# Reading an antibody interface with the CI repressor

The target, CI repressor from Acetobacter (possibly a single domain): MKEAVVDRAIKLAGGPTELARRLNIKAPSIHSWRKIPPKRVLAVAEITGIAPWELRPDLYPTPKTLTGTLLADPQIQIEGELA

The starting binder, an antibody Fv: VH: EVQLVQSGAEVKKPGASVKVSCKASGYTFTSYIIYWVRQAPGQGLEWIGEIYPPNGNTNFNEKFKSRATLTVDTSTSTAYLELSSLRSEDTAVYYCARSPAMAYWGQGTLVTVSS VL: DIQMTQSPSSLSASVGDRVTITCKASQNVKEYVAWFQQKPGKAPKGLIYSADILRSGVPSRFSGSGSGTDFTLTISSLQPEDFATYYCQQSWSEYKTFGQGTKVEIK

Co-folded model of the target and the binder:
Amino acid sequence: MKEAVVDRAIKLAGGPTELARRLNIKAPSIHSWRKIPPKRVLAVAEITGIAPWELRPDLYPTPKTLTGTLLADPQIQIEGELA
Amino acid sequence: EVQLVQSGAEVKKPGASVKVSCKASGYTFTSYIIYWVRQAPGQGLEWIGEIYPPNGNTNFNEKFKSRATLTVDTSTSTAYLELSSLRSEDTAVYYCARSPAMAYWGQGTLVTVSS
Amino acid sequence: DIQMTQSPSSLSASVGDRVTITCKASQNVKEYVAWFQQKPGKAPKGLIYSADILRSGVPSRFSGSGSGTDFTLTISSLQPEDFATYYCQQSWSEYKTFGQGTKVEIK
């Protein structure tokens, strides 16, 4: 039902209630996701560190270089790495 | 480097209020949830509640809901816990922590409530 | 509220031992359990979240497993710096809850 990347995003966010709060939506909305909604892709990418083209390859093309072609921060990890 | 630096220890009398601060640095303050957790001496960890800084939305453990207030000041990247009507049972170390899943913790603030 | 019950409450072990701590939730929390280490006088430190994701910088001797109601933290070869109290925590619900803790002591 859900695409695998949706489950991975929820897992990396630490759970559906934590993801919902950071997206300012209700957790039941996330339970209904089969794909990341188009308007949520960039926010979910920032929260999880999953690139937009991995979340929704149908909406975001893989860049020819990994050095910031998309203007989004080229860092994949949204949170700073633990030392 | 992500850091959460909390205000210093407090000694209060029963019935008073205390306000603990948690100053964040090394990340975008408005992008992450701040949690508050306490630990009474020799006891385990107890979740108090959480706040999401961009909109100020909160959620509380029902035990604290009537006495706890969570606020943020985004201009100083600081979160606050205020706990009112203090009792001796509120003696604890109070921690702030940041999402996801409480990844980063402040150093703790000891609040002692005694007559 | 979802109760989290840890076993054992304490244990004694030697350096090099394999240590297993379990956490049981009172209802299904899927995989949304985190594990924390706390040394006396210090803030807790996150080890694992979402059952099995090791946080960056945490030694690979730590691992987590489980889903639903039964969760396990494993230390494959105990080191001197691992003597601490360990807590599980569920983050499935809007109300976060911790286990009561497991103290790991030197034998």
């Amino acid at each position: 039902m859900k695409e695998a990347v949706v489950d991975r995003a929820i897992k990396l966010a630490g759970g559906p209630t934590e993801l919902a709060r950071r997206l300012n939506i209700k957790a039941p909305s996330i339970h209904s996701w089969r794909k990341i909604p188009p308007k949520r892709v960039l926010a979910v990418a920032e929260i999880t560190g999953i690139a937009p083209w991995e979340l929704r390859p149908d909406l975001y093309p893989t860049p020819k270089t990994l050095t910031g072609t998309l203007l989004a921060d080229p860092q994949i990890q949204i949170e700073g790495e633990l030392a | 480097e992500v850091q959460l630096v909390q205000s210093g220890a407090e000694v209060k009398k029963p019935g008073a209020s205390v306000k603990v601060s948690c100053k964040a640095s090394g990340y975008t303050f408005t992008s992450y949830i701040i949690y508050w957790v306490r630990q009474a001496p020799g006891q385990g960890l107890e979740w108090i509640g959480e706040i999401y800084p961009p909109n100020g939305n909160t959620n509380f453990n029902e035990k604290f809901k009537s006495r706890a207030t969570l606020t943020v000041d985004t201009s100083t990247s600081t979160a606050y816990l205020e706990l009112s009507s203090l009792r001796s049972e509120d003696t604890a170390v109070y921690y702030c922590a940041r999402s996801p899943a409480m990844a980063y913790w402040g150093q703790g603030t000891l609040v002692t409530v005694s007559s | 509220d979802i109760q989290m019950t840890q076993s054992p409450s304490s244990l004694s072990a030697s350096v090099g031992d394999r240590v297993t701590i379990t956490c049981k939730a009172s209802q299904n929390v899927k995989e949304y359990v985190a594990w924390f280490q706390q040394k006396p006088g210090k803030a807790p430190k996150g080890l694992i979240y979402s059952a099995d994701i090791l946080r960056s910088g945490v030694p690979s001797r730590f691992s987590g497993s489980g889903s639903g109601t039964d969760f396990t933290l494993t230390i494959s070869s105990l080191q001197p710096e691992d003597f601490a109290t360990y807590y599980c925590q569920q983050s499935w619900s809007e109300y976060k809850t911790f286990g009561q803790g497991t103290k790991v002591e030197i034998k």

The site is a mostly helical surface of the target. The light chain covers target I10 and K11, the loop at G14 and G15, and P16 and T17, while the heavy chain meets target E18, R21 and R22. Residues are numbered sequentially along each chain.

All structures and binding outcomes here come from computation, and none has been measured. Each mutant carries one replacement and is compared with the reference, the best design up to that point.

## The CDR3 loops

Does heavy Y104R make this antibody a weaker binder of the target?

Prediction: No, binding is essentially unchanged. Neither the tyrosine nor the arginine keeps a steady contact with the target, so the added charge appears to have nothing to act on. The starting design remains the reference.

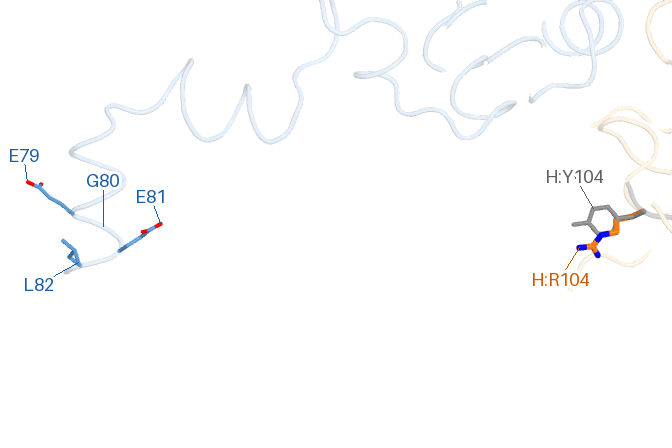
Heavy Y104R with target E79, G80, E81 and L82, showing the old side chain in gray, the new one in orange and target residues in blue. Each close-up shows one of several predicted models, with close polar atoms joined by dashes; the discussion ignores those that don't recur across predictions.

Would the light S91N mutant bind better or worse than the reference?

Prediction: Better. The serine in CDR-L3 hydrogen-bonds to the backbone of target G14 and, through its own backbone, to target T17. Asparagine keeps the G14 bond and gives up the T17 one, but also rests against target E18 and hydrogen-bonds to it. Nearby, light E94 gains a salt bridge with target R21. The longer, neutral amide seems well suited to linking the loop and the glutamate. This mutant becomes the reference.

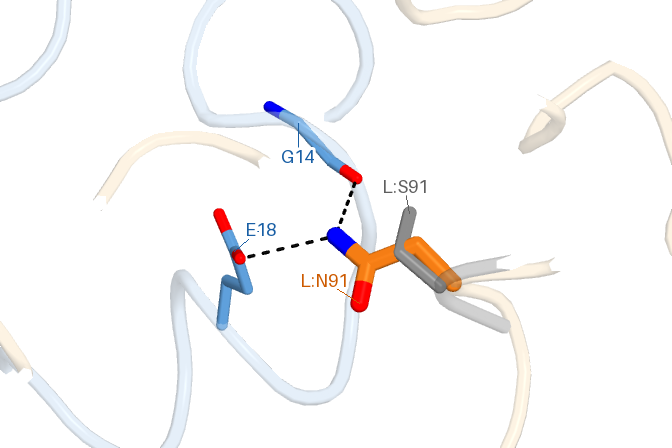
Light S91N with target G14 and E18.

Does light K96R enhance binding to the target?

Prediction: No, binding is about the same. Lysine and arginine both hydrogen-bond to target T17 from CDR-L3. Either long, positive donor apparently serves, and the lysine stays.

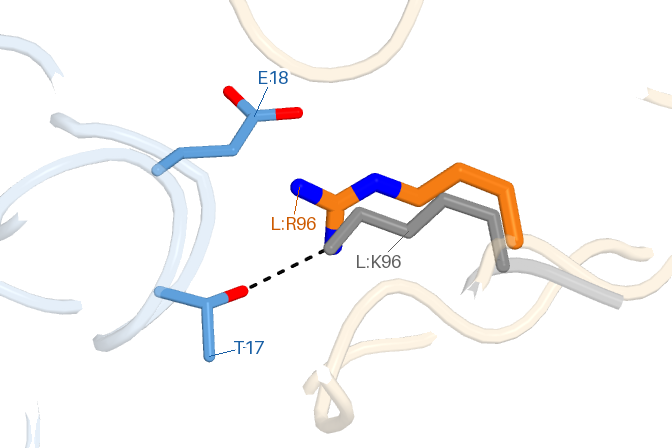
Light K96R with target T17 and E18.

## Along target T17 to R22

In which direction does heavy Y52R push binding?

Prediction: Sharply downward. The CDR-H2 tyrosine lies against target R21 and R22 and hydrogen-bonds to the R22 backbone. The mutant yields no reliable model of the complex, so its contacts cannot be read. An aromatic ring is a good partner for arginines, whereas another positive charge would probably be repelled. The tyrosine is kept.

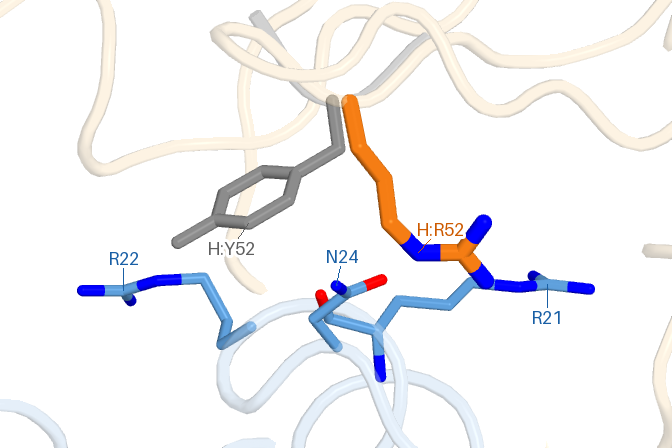
Heavy Y52R with target R21, R22 and N24.

After light S93G, how well does the antibody bind?

Prediction: Probably less well than before. The serine's backbone hydrogen-bonds to target T17, which the glycine only grazes. Light E94 also loses its contact with T17, and light Y49 its packing against target L12. Glycine could make the same backbone bond, so its flexibility may be unsettling CDR-L3. The reference stands.

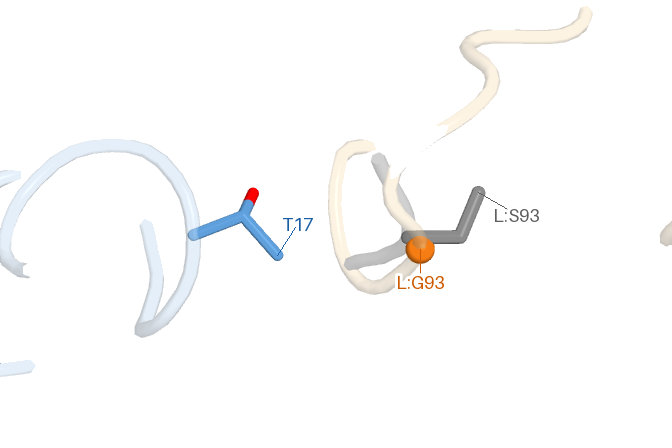
Light S93G with target T17.

Is the interaction likely to be reinforced by heavy S99G?

Prediction: No, it is likely undermined. This CDR-H3 serine only brushes target E18 and R22, and the glycine brushes E18 alone. The clearer losses lie elsewhere: light N91 no longer bonds to E18, and light Y49 and I53 lose contacts with target L12. The serine may help shape the loop and so position its neighbors. It is retained.

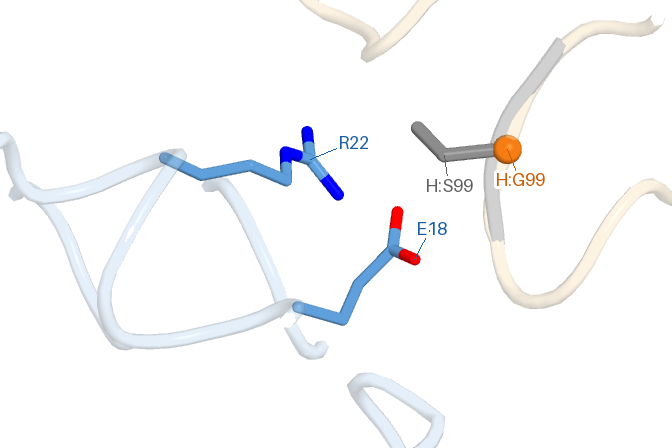
Heavy S99G with target E18 and R22.

## Around target K11 and E18

Does light D52W make the antibody a weaker binder?

Prediction: Yes, weaker. The CDR-L2 aspartate forms a salt bridge with target K11, while tryptophan merely leans on that lysine. Heavy Y35 gains packing against target E18, but light Y49 and I53 lose contacts with target L12. A large ring seems a poor substitute for the charge pair, and the aspartate stays.

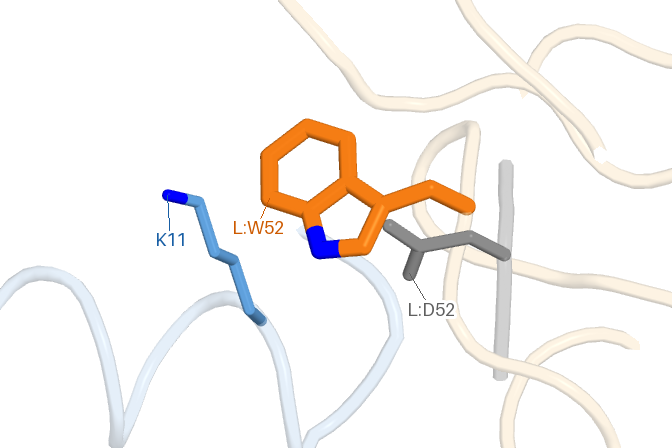
Light D52W with target K11.

Would the light N91D mutant bind better or worse than the reference?

Prediction: Far worse. The asparagine hydrogen-bonds to target E18 and the G14 backbone; with aspartate, no dependable bound arrangement emerges. The two residues are nearly the same size, which points to chemistry. Unlike serine or asparagine, charged aspartate cannot donate a side-chain hydrogen bond, and it would sit beside a negative glutamate. Asparagine is kept.

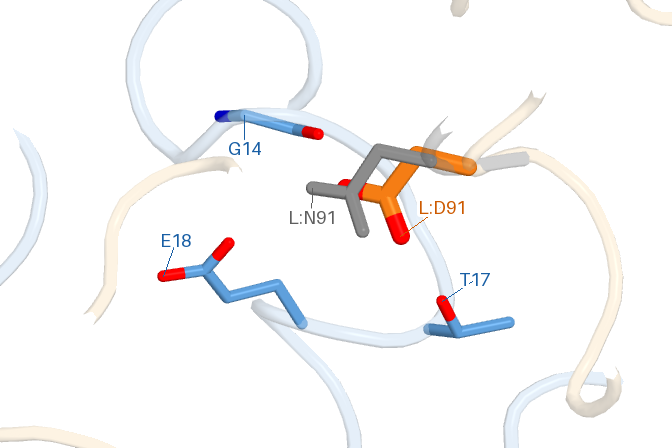
Light N91D with target G14, T17 and E18.

Does heavy Y35H enhance binding to the target?

Prediction: No, it greatly reduces binding. The CDR-H1 tyrosine hydrogen-bonds to target E18, but histidine makes no lasting target contact, probably because it is too short. The salt bridge from light E94 to target R21 also disappears, as do contacts from light Y49 and I53 to target L12. The reference is unchanged.

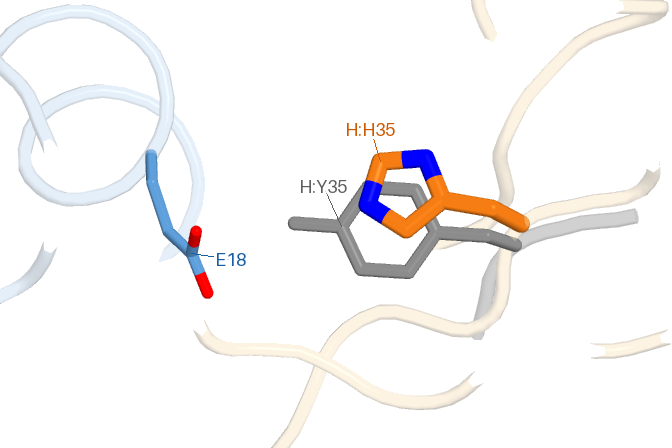
Heavy Y35H with target E18.

In which direction does light Y32E push binding?

Prediction: Steeply downward. This CDR-L1 tyrosine spreads across target I10, K11, G14, G15 and P16. The glutamate mutant cannot be placed on the target with confidence. Glycines and proline offer a shallow surface that suits a flat ring, and covering it with a carboxylate is probably costly even with K11 nearby. The tyrosine remains.

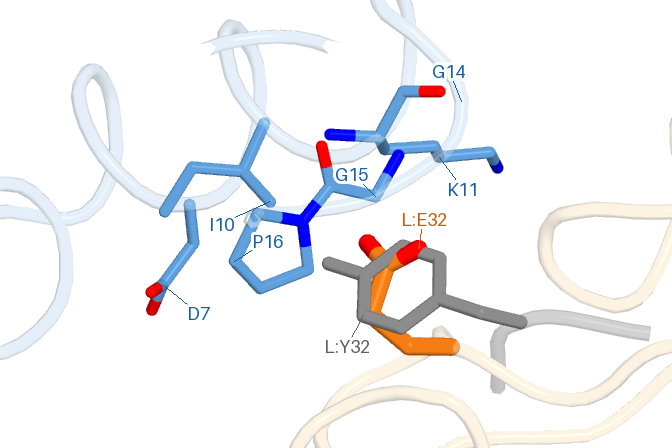
Light Y32E with target D7, I10, K11, G14, G15 and P16.

## CDR-H1 and target R22

After heavy S31D, how well does the antibody bind?

Prediction: Probably less well than before. Both residues hydrogen-bond to target R22 through their backbone. The aspartate gains no salt bridge with that arginine and instead comes close to target E46, where like charges may repel. Light Y49 also loses its bond to the backbone of target L12. The replacement is dropped.

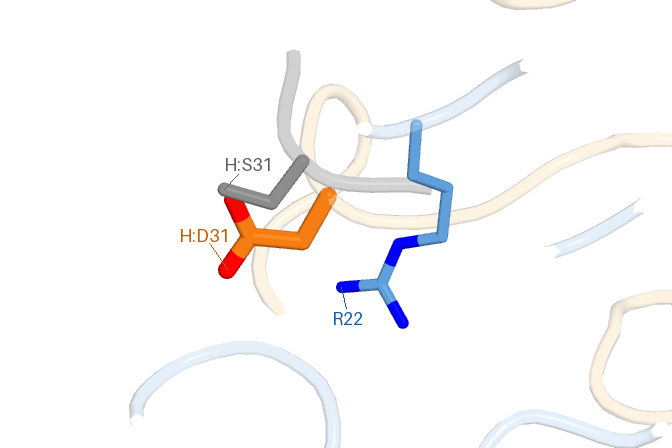
Heavy S31D with target R22.

Is the interaction likely to be reinforced by heavy Y32H?

Prediction: Yes, likely reinforced. The tyrosine rests against target R22. Histidine preserves that packing and adds a hydrogen bond to the same residue. A compact ring whose nitrogen can accept a hydrogen bond plausibly suits this arginine better. The mutant, which also carries light S91N, becomes the reference.

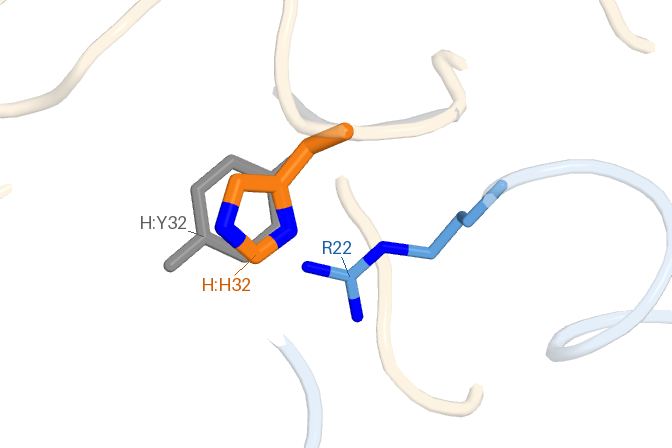
Heavy Y32H with target R22.

Does heavy S31G make the antibody a weaker binder?

Prediction: No, binding is much the same. Glycine keeps the backbone hydrogen bond to target R22, and light Y32 picks up a contact with target K11. Taken with the aspartate mutant, this suggests that the serine side chain adds little, although a negative charge here is unwelcome. Serine is carried forward.

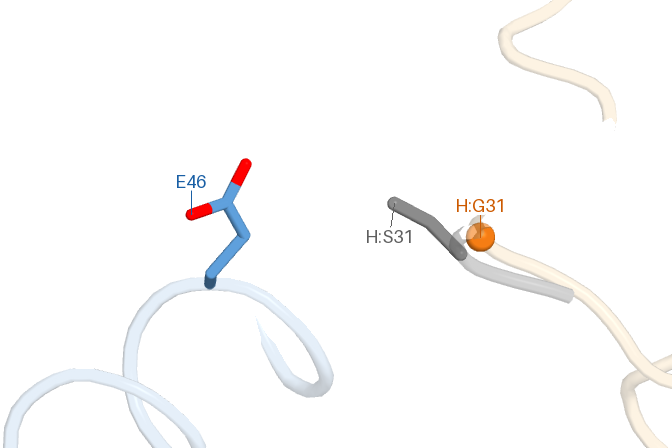
Heavy S31G with target E46.

## The light chain at target I10 to P16

Would the light Y49I mutant bind better or worse than the reference?

Prediction: Better. This framework tyrosine touches target L12 and G14 and hydrogen-bonds to the L12 backbone. Isoleucine keeps only the packing against L12. Elsewhere, heavy P100 now meets target A13, light Y32 trades its G14 contact for K11, and heavy N55 loses its bond to target N24. The smaller hydrophobic side chain may let the target settle more snugly, though these mixed changes do not fully explain the result. This mutant is the new reference.

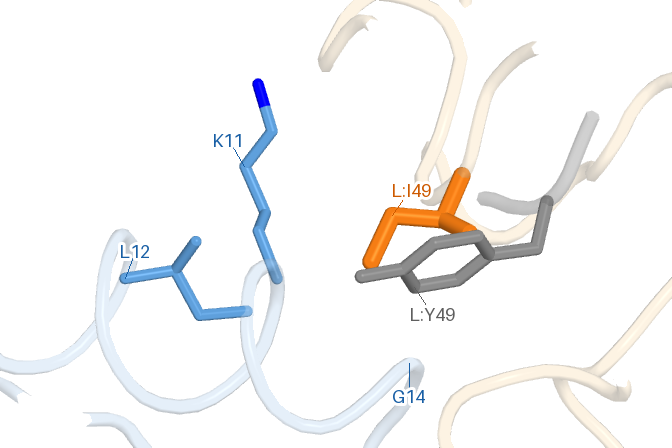
Light Y49I with target K11, L12 and G14.

Does light Y32L enhance binding to the target?

Prediction: No, it reduces binding substantially. Tyrosine covers target I10, K11, G15 and P16, whereas leucine reaches only G15 and P16. Light N91 loses its bonds to target G14 and E18, and heavy P100 leaves target A13, although heavy N55 regains its bond to target N24. Since both glutamate and leucine fare badly, the position seems to need the breadth of the ring, beyond simple hydrophobicity. Tyrosine stays.

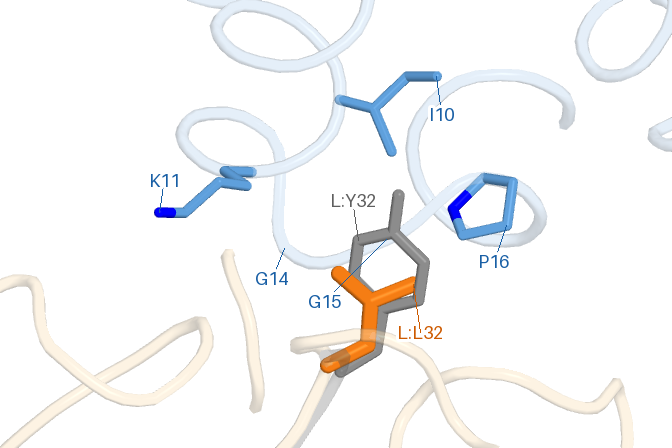
Light Y32L with target I10, K11, G14, G15 and P16.

In which direction does light S50V push binding?

Prediction: Strongly downward. The CDR-L2 serine sits against target K11 and hydrogen-bonds to its backbone. Valine still touches K11 but has no hydroxyl to make the bond. Light D52 loses its salt bridge to K11, light I49 leaves target L12, and heavy P100 leaves target A13, while light N91 gains a backbone bond to target T17. The branched side chain probably crowds a spot suited to a small polar one. Serine is retained.

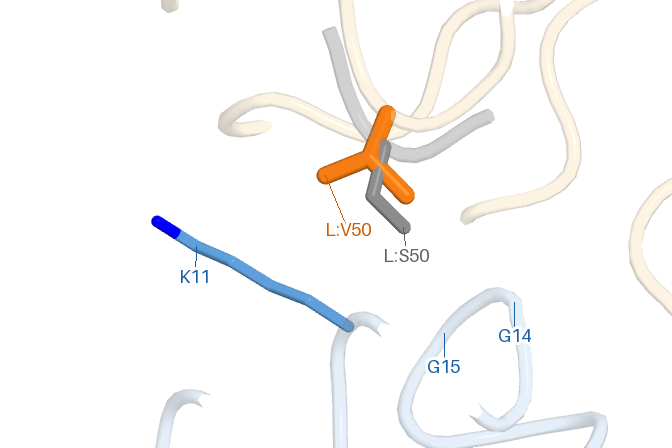
Light S50V with target K11, G14 and G15.

## The resulting complex

The best design combines light S91N, heavy Y32H and light Y49I, and is predicted to bind far better than the starting antibody. Its interface is modelled with confidence. In this model heavy H32 still packs against target R22, but their hydrogen bond is absent, so that part of the explanation is uncertain.

Its sequence: VH: EVQLVQSGAEVKKPGASVKVSCKASGYTFTSHIIYWVRQAPGQGLEWIGEIYPPNGNTNFNEKFKSRATLTVDTSTSTAYLELSSLRSEDTAVYYCARSPAMAYWGQGTLVTVSS VL: DIQMTQSPSSLSASVGDRVTITCKASQNVKEYVAWFQQKPGKAPKGLIISADILRSGVPSRFSGSGSGTDFTLTISSLQPEDFATYYCQQNWSEYKTFGQGTKVEIK

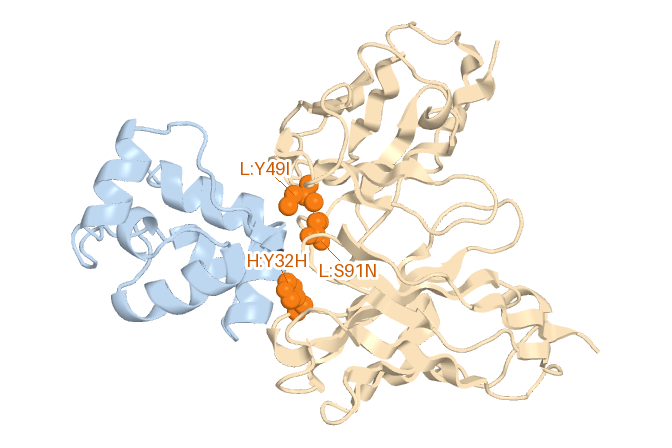
The whole final complex, with the target in pale blue, the binder in pale orange and side chains that differ from the start as orange spheres.

## What the target wants from a binder

Around target K11, the predictions favor a broad aromatic ring at light 32, a small hydrogen-bond donor at light 50 and a negative charge at light 52. Beside target L12, they prefer isoleucine to tyrosine at light 49.

At target E18, they favor neutral donors with enough reach: asparagine at light 91 and tyrosine at heavy 35. Target T17 accepts either lysine or arginine at light 96. For target R21 and R22, the preferred partners are rings, with tyrosine at heavy 52 and histidine at heavy 32, while heavy E50 supplies a salt bridge to R21 in both the starting and final models.

The predictions argue against a positive charge facing those arginines, and against a negative charge at light 32, light 91 or heavy 31. They also disfavor glycine at light 93 and heavy 99, shorter side chains in place of light Y32 or heavy Y35, and hydrophobic replacements for light S50 or D52.